# A nanobody on a bacterial carrier domain, one mutation at a time

The surface covered here is a mostly greasy patch built from helices and the loops between them, with acidic residues along its edges. It belongs to a carrier domain-containing protein from *Campylobacter sputorum*; carrier domains typically ferry chemical intermediates between enzymes on a flexible arm. The binder is a nanobody, a single antibody domain that grips mainly through three loops, CDR1 to CDR3. Every structure and every outcome below is a computed prediction; nothing was measured in a laboratory.

Target sequence: MDKKIADIVINCLDETVQNYTDLTLKADENTIIFGENGALDSLALVALISEIESEISNKFNKDIILASEKAMSMKNSPFLNVKSLSKFIYEEMNESNGN

Starting nanobody: QVQLVESGGGLVQPGGSLRLSCAASGSTFSGKWHGWYRQAPGKQRELVAHIDNDGRTIYADSVKGRFTISRDNAKNTVYLQMNSLKPEDTAVYYCNEVDDDEFLLIFFRGILYGSWGQGTQVTVSS

Predicted structure:
Amino acid sequence: MDKKIADIVINCLDETVQNYTDLTLKADENTIIFGENGALDSLALVALISEIESEISNKFNKDIILASEKAMSMKNSPFLNVKSLSKFIYEEMNESNGN
Amino acid sequence: QVQLVESGGGLVQPGGSLRLSCAASGSTFSGKWHGWYRQAPGKQRELVAHIDNDGRTIYADSVKGRFTISRDNAKNTVYLQMNSLKPEDTAVYYCNEVDDDEFLLIFFRGILYGSWGQGTQVTVSS
């Protein structure tokens, strides 16, 4: 599960970087996504989030919302890097199925 | 004072096409981001398409391949070409002008930041 989520994030990020930036990079768990030294600006970030939500829906039949007030209010941004975003996605998938 | 005026809405049969226009005045148009949003009765306003000041675009999944956003900086006008229209596309369509900061906040906080037009009704019905 966690590796599948990280792979989805990496694949979506590589596509978003190719489509929305002039950067040449191959993403990994430590790739900085948004913020200082991040690969993406605001438009590209929203595009990435939309693609990830779609992939999660397709592959796991779960509808999660990553662009939320919760995400904005977190002390440590889930959109900092691939690892933090993957962790946030995992938590959101399990909250929708929580007791 | 930024003013946005939408036009081009109307009644169309399923499978038809419409082109919406949004004329802007009172702004430094080319340096701003522009978008189209829609709101069906009883629903939240949702993104349809957005274009940044460099011409990069995003689309809602429900309209990808059918709708195209574009803009003409010389005319201070943004457009939405809508093809293969479906009944679920029925809504009031709103034009939006924002800075990049304001764009992100619309999605994360659900607050209507930036400047907005009065809306134009699109009805897709047989």

Residues are counted straight along each chain, not by an antibody numbering scheme.

In the starting model, the nanobody's CDR3 supplied much of the greasy contact. Its Phe103 lay against the target's Ser42, Leu43 and Val46, Phe107 met Val46, and Phe108 reached a pocket lined by Ile49, Ala67, Met72 and Phe79. From CDR2, Ile58 covered Tyr20, Leu43, Val46 and Ala47, while Arg56 formed a salt bridge with the target's Asp41. Each design below changed the best design so far.

## 1. Asparagine in place of Arg56, leucine in place of Phe108

Together, these mutations were predicted to impair binding severely, so the starting design stayed the best so far. In CDR2, the side chain of Arg56 had paired with Asp41 and hydrogen-bonded to the backbone of Tyr20. In CDR3, Phe108 had filled the pocket around Met72 and Phe79. Asparagine has no charge to offer Asp41, and leucine has no aromatic ring, but the pair cannot show which loss mattered more. The model gave no dependable placement for the variant, so its new contacts can't be read.

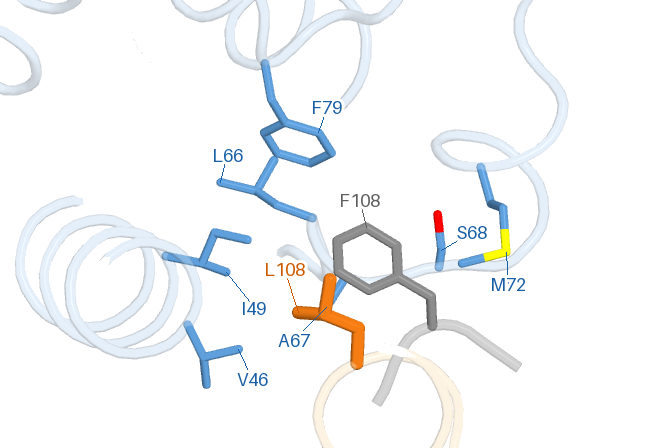
Leucine in place of Phe108, with the old side chain in gray, the new one in orange and target residues including Ile49, Met72 and Phe79 in blue, the variant laid onto the earlier pose. Here and below, any dashes link polar atoms that lie close in one sampled model; the description keeps to bonds found in a majority of the models.

## 2. Leucine in place of Arg56

On its own, this mutation was predicted to impair binding, and it was not kept. Arg56 had held Asp41 by charge and also rested on the target's Leu43. Leucine could suit Leu43 but can't form a salt bridge, which may be why the change was costly. Its placement was again uncertain.

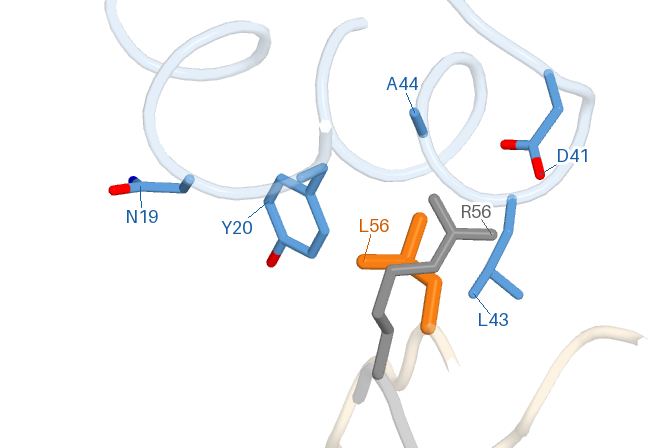
Leucine in place of Arg56, near the target's Tyr20, Asp41 and Leu43.

## 3. Phenylalanine in place of Arg56

This design, too, was predicted to bind less well than the starting design, which remained the reference. Phenylalanine brings a large greasy surface but no positive charge for Asp41. With leucine and phenylalanine both falling short, a likely reading is that charge matters more than greasy bulk here. No reliable pose was available to test that idea.

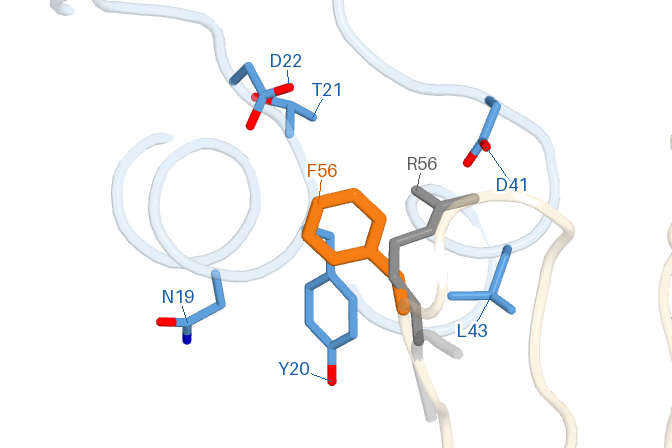
Phenylalanine in place of Arg56, near the target's Tyr20, Asp22, Asp41 and Leu43.

## 4. Aspartate in place of Phe103 and of Phe107

Putting two acids into CDR3 was predicted to be damaging, and neither was carried forward. Both phenylalanines had touched the target's Val46, and Phe103 had also covered Ser42 and Leu43. Aspartate is small and charged, a poor replacement for an aromatic ring on a greasy surface. The two effects can't be separated, and the variant's pose was not trustworthy.

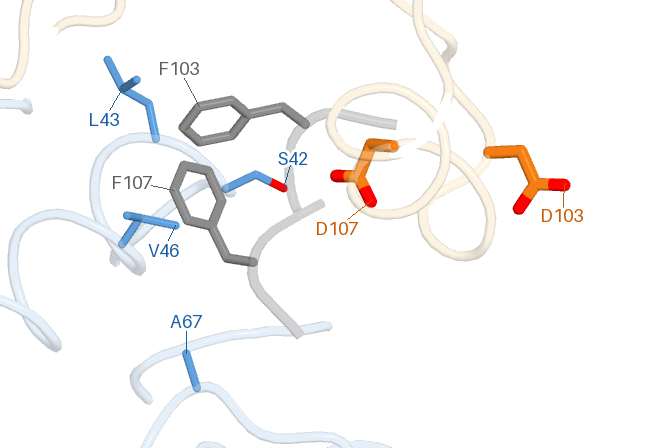
Aspartate in place of Phe103 and Phe107, near the target's Leu43, Val46 and Ala67, laid onto the earlier pose.

## 5. Isoleucine in place of Thr28

This CDR1 mutation was predicted to be tolerated, leaving binding about the same, and the starting design was retained. Neither threonine nor isoleucine made a steady contact with the target, which fits the neutral result. Small shifts appeared elsewhere: the nanobody's Arg109, for example, moved from the target's Met72 to Glu69.

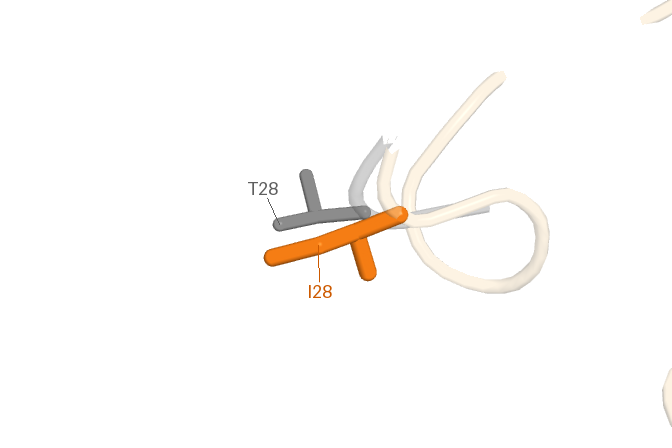
Isoleucine in place of Thr28, with no target residue close enough to be drawn.

## 6. Lysine in place of Phe108

Lysine at this CDR3 position was predicted to impair binding severely, so Phe108 stayed. The phenylalanine had been surrounded by Ile49, Ala67, Ser68, Ala71, Met72 and Phe79. A positively charged chain is probably a poor fit for such a largely greasy pocket. The model did not place the variant with confidence.

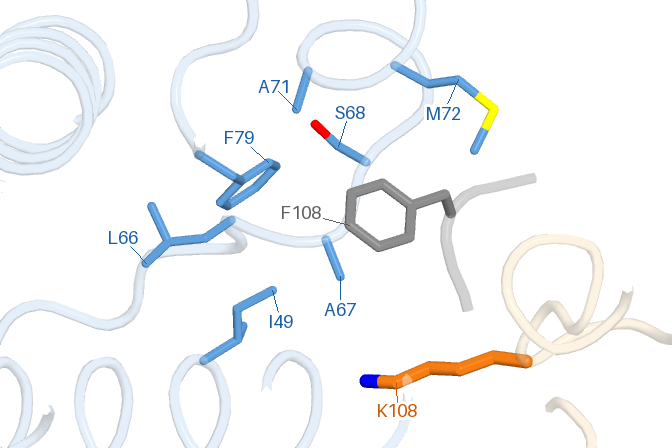
Lysine in place of Phe108, near the target's Ile49, Ala67, Met72 and Phe79, laid onto the earlier pose.

## 7. Glycine in place of Arg56, tryptophan in place of Phe103

This pair was predicted to be highly damaging, and both original residues were kept. Glycine removed the side chain that had paired with Asp41, while tryptophan put a larger ring where Phe103 had met Ser42, Leu43 and Val46. Loss of the salt bridge is a plausible contributor, but tryptophan's own effect remains unknown. The pose was too uncertain to help.

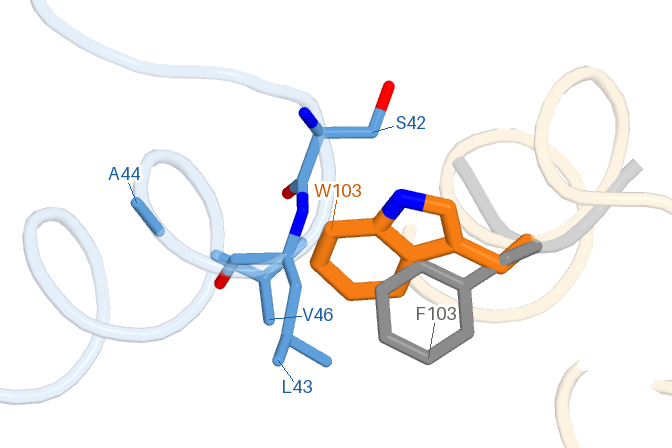
Tryptophan in place of Phe103, near the target's Ser42, Leu43 and Val46, laid onto the earlier pose.

## 8. Glycine in place of Arg109

Removing this CDR3 side chain was predicted to be tolerated, with binding little changed; the arginine stayed in the reference design. Arg109 had rested on the target's Met72, whereas glycine made only slight contact with Glu69 and Met72. The arginine's long side chain may therefore have contributed little overall.

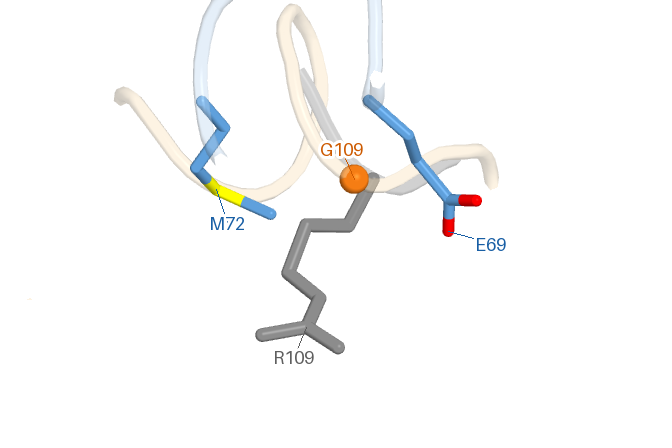
Glycine in place of Arg109, near the target's Glu69 and Met72.

## 9. Serine in place of Arg109

Serine at the same position was predicted to improve binding strongly, and this became the best design so far. In place of Arg109's contact with Met72, Ser109 sat against Glu69. Nearby, the nanobody's Phe107 gained contact with Ile49 and Ala67, although Phe103 lost Ser42 and Phe108 lost Ala71. A small polar side chain may suit this edge, but the contacts don't fully explain why serine did so much better than glycine.

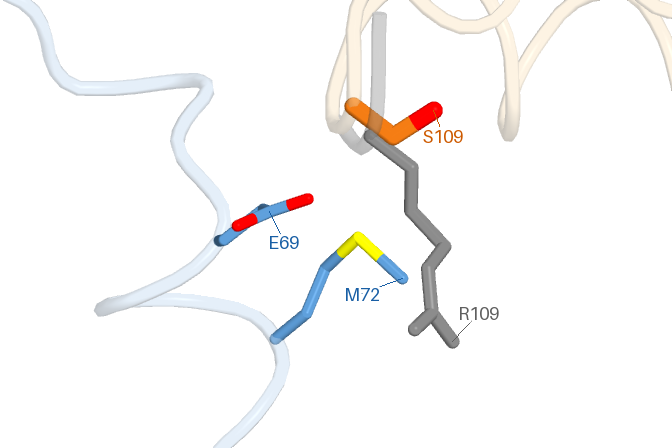
Serine in place of Arg109, near the target's Glu69 and Met72.

## 10. Leucine in place of Ile58

With Ser109 in place, this CDR2 mutation was predicted to be advantageous, and it too was carried forward. Leu58 kept the contacts with Leu43, Val46 and Ala47 but lost the one with Tyr20. Both side chains are greasy and similar in size, so the contacts alone do not account for the gain.

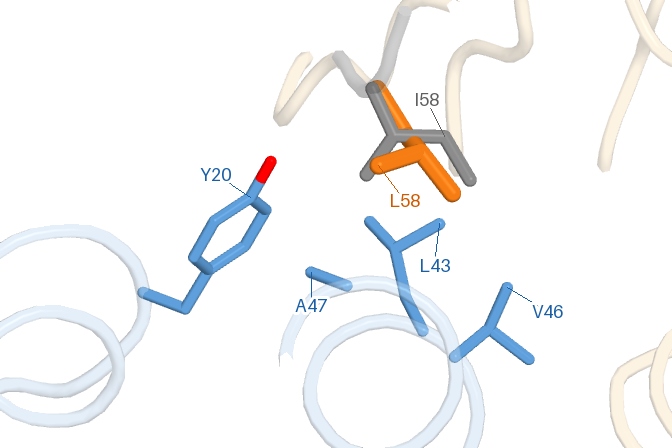
Leucine in place of Ile58, near the target's Tyr20, Leu43, Val46 and Ala47.

## 11. Asparagine in place of Asp52

This mutation was predicted to leave binding about the same, so Asp52 was retained. The CDR2 aspartate had sat near the target's Asp41, a like-charge pairing that asparagine removed while still touching Leu43. Yet Arg56 shifted its salt bridge from Asp41 to Asp22, and the hydrogen bond from Thr57's backbone to Tyr20 disappeared. These changes may have offset any relief.

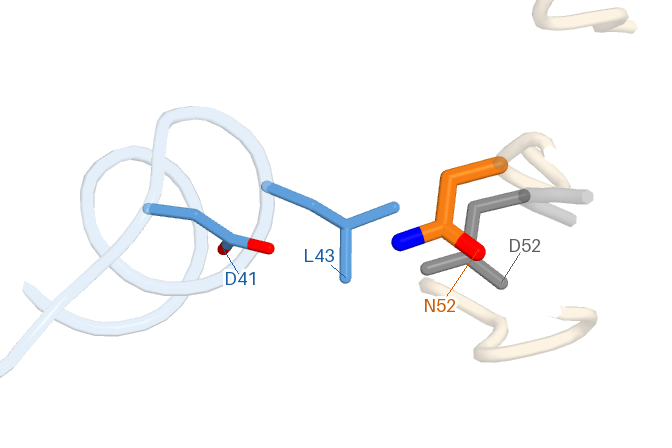
Asparagine in place of Asp52, near the target's Asp41 and Leu43.

## 12. Glycine in place of Phe107

Stripping away this CDR3 ring was predicted to impair binding severely, and the mutation was dropped. Phe107 had covered Val46, Ile49 and Ala67; glycine only grazed Ala67. The loss of greasy surface is the likeliest reason, even though Phe103 regained contact with Ser42.

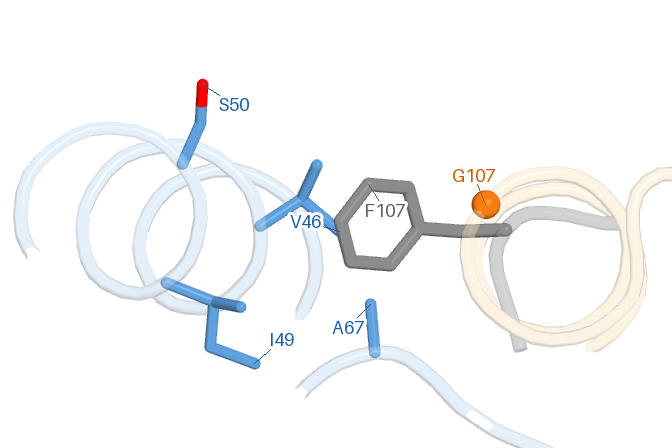
Glycine in place of Phe107, near the target's Val46, Ile49 and Ala67.

## 13. Glycine in place of Leu58

This design was predicted to be far weaker, and Leu58 was kept. The leucine had lain on Leu43, Val46 and Ala47, whereas glycine made only marginal contact with Asp41 and Leu43. The nanobody also settled in a different pose, which suggests that a greasy side chain here helps hold the modelled arrangement.

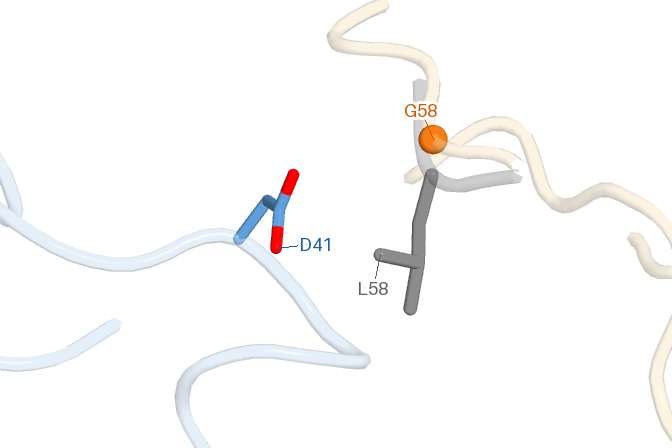
Glycine in place of Leu58, near the target's Asp41, with the old binder laid onto the new pose.

## 14. Glutamate in place of Ser109

Glutamate in this spot was predicted to be severely damaging, so Ser109 remained. The serine had lightly touched Glu69 and Met72; glutamate had no steady contact with the target. Repulsion between its negative charge and Glu69 is a reasonable explanation.

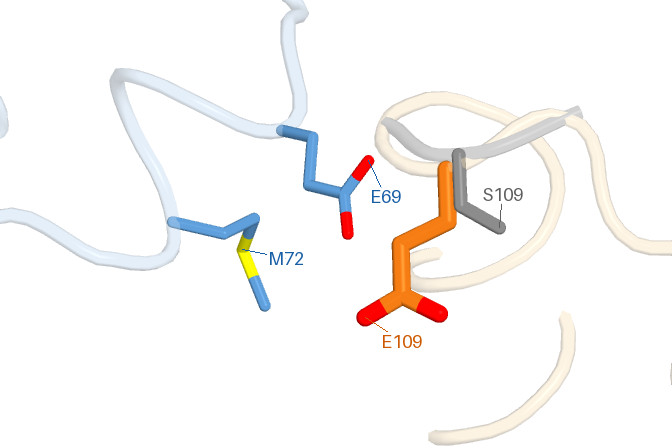
Glutamate in place of Ser109, near the target's Glu69 and Met72.

## 15. Leucine in place of Phe103

This milder swap was still predicted to impair binding, and Phe103 was kept. Both side chains touched Leu43 and Val46, so the list of contacts does not explain the drop. Leucine is smaller and lacks an aromatic ring, and may cover the helix less well.

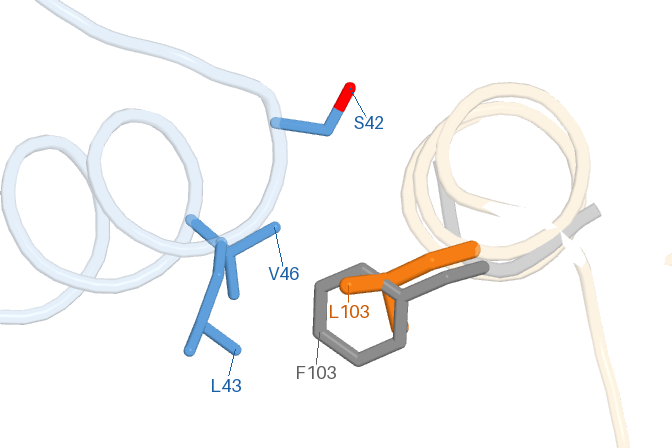
Leucine in place of Phe103, near the target's Ser42, Leu43 and Val46.

## 16. Arginine in place of Phe103, isoleucine in place of Phe108

The combination was predicted to be strongly damaging, and neither mutation was adopted. Arginine put a charge where Phe103 had met Leu43 and Val46; isoleucine replaced the ring facing Ile49, Ala67, Met72 and Phe79. Both could plausibly hurt, but the pair doesn't divide the blame, and the pose was unreliable.

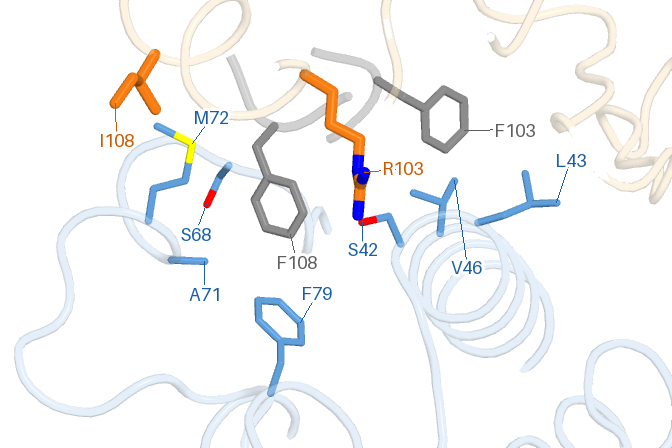
Arginine in place of Phe103 and isoleucine in place of Phe108, near the target's Leu43, Val46, Met72 and Phe79, laid onto the earlier pose.

## 17. Isoleucine in place of Phe108

Tested alone, isoleucine was predicted to impair binding, though less drastically than the previous pair, and Phe108 stayed. Of the phenylalanine's contacts with Ile49, Ala67, Met72 and Phe79, only the one with Met72 remained. Isoleucine is greasy but smaller, and probably fills the pocket poorly.

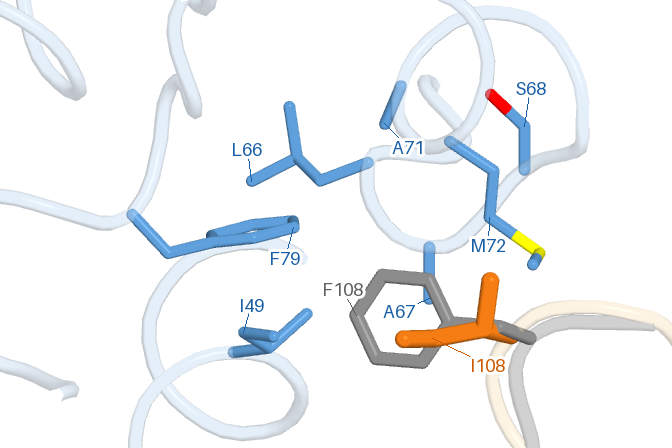
Isoleucine in place of Phe108, near the target's Ile49, Ala67, Met72 and Phe79.

## 18. Glutamate in place of Asp100, tyrosine in place of Phe107

This CDR3 pair was predicted to improve binding, and both mutations were carried forward. Asp100 had barely met Ser42; the longer Glu100 hydrogen-bonded to that serine's side chain and backbone, despite lying near the like-charged Asp41. Tyr107 kept Val46 and Ala67 but lost Ile49. The new hydrogen bonds may have helped, but neither mutation was tested alone.

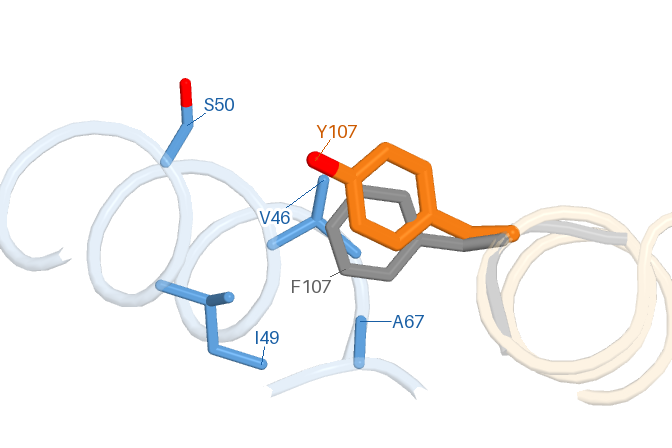
Tyrosine in place of Phe107, near the target's Val46, Ile49 and Ala67.

## The best design overall

The last design was the best overall, predicted to bind far better than the starting one. It carries Leu58, Glu100, Tyr107 and Ser109, and its interface was modelled with confidence.

Final nanobody: QVQLVESGGGLVQPGGSLRLSCAASGSTFSGKWHGWYRQAPGKQRELVAHIDNDGRTLYADSVKGRFTISRDNAKNTVYLQMNSLKPEDTAVYYCNEVDEDEFLLIYFSGILYGSWGQGTQVTVSS

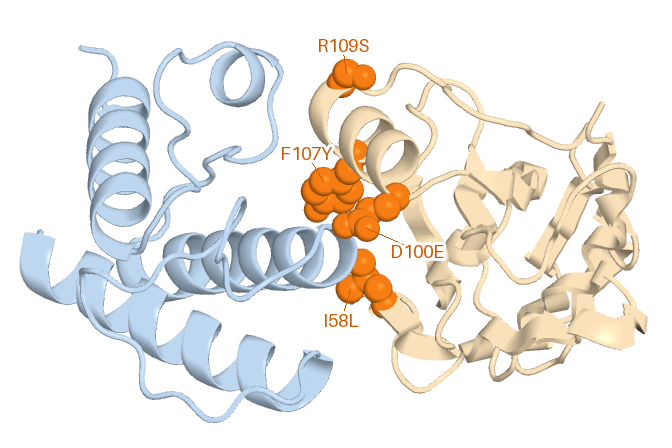
The whole final complex, with the target in pale blue, the binder in pale orange and the side chains that differ from the start as orange spheres.

## What this target wants from a binder

The predictions favor a greasy, largely aromatic core with selected polar contacts around it. In CDR3, position 108 wants phenylalanine: isoleucine alone was worse, lysine much worse. Position 103 also favors phenylalanine over leucine, while tryptophan was never tested by itself. Position 107 needs a substantial side chain. Phenylalanine served well and tyrosine belonged to an improved pair, but glycine was very costly.

In CDR2, position 58 suits a branched greasy residue, with leucine preferred to isoleucine and glycine to be avoided. Position 56 favors arginine, which can pair with the target's acids; leucine and phenylalanine could not replace it.

At the edge near the target's Glu69, position 109 favors small, polar serine and disfavors glutamate. Acids are not ruled out everywhere, though: Glu100 reached Ser42 within a better design, its own share of the gain unresolved. Positions 28 and 52 tolerated the single changes tried, so they look like less pressing places to seek improvement.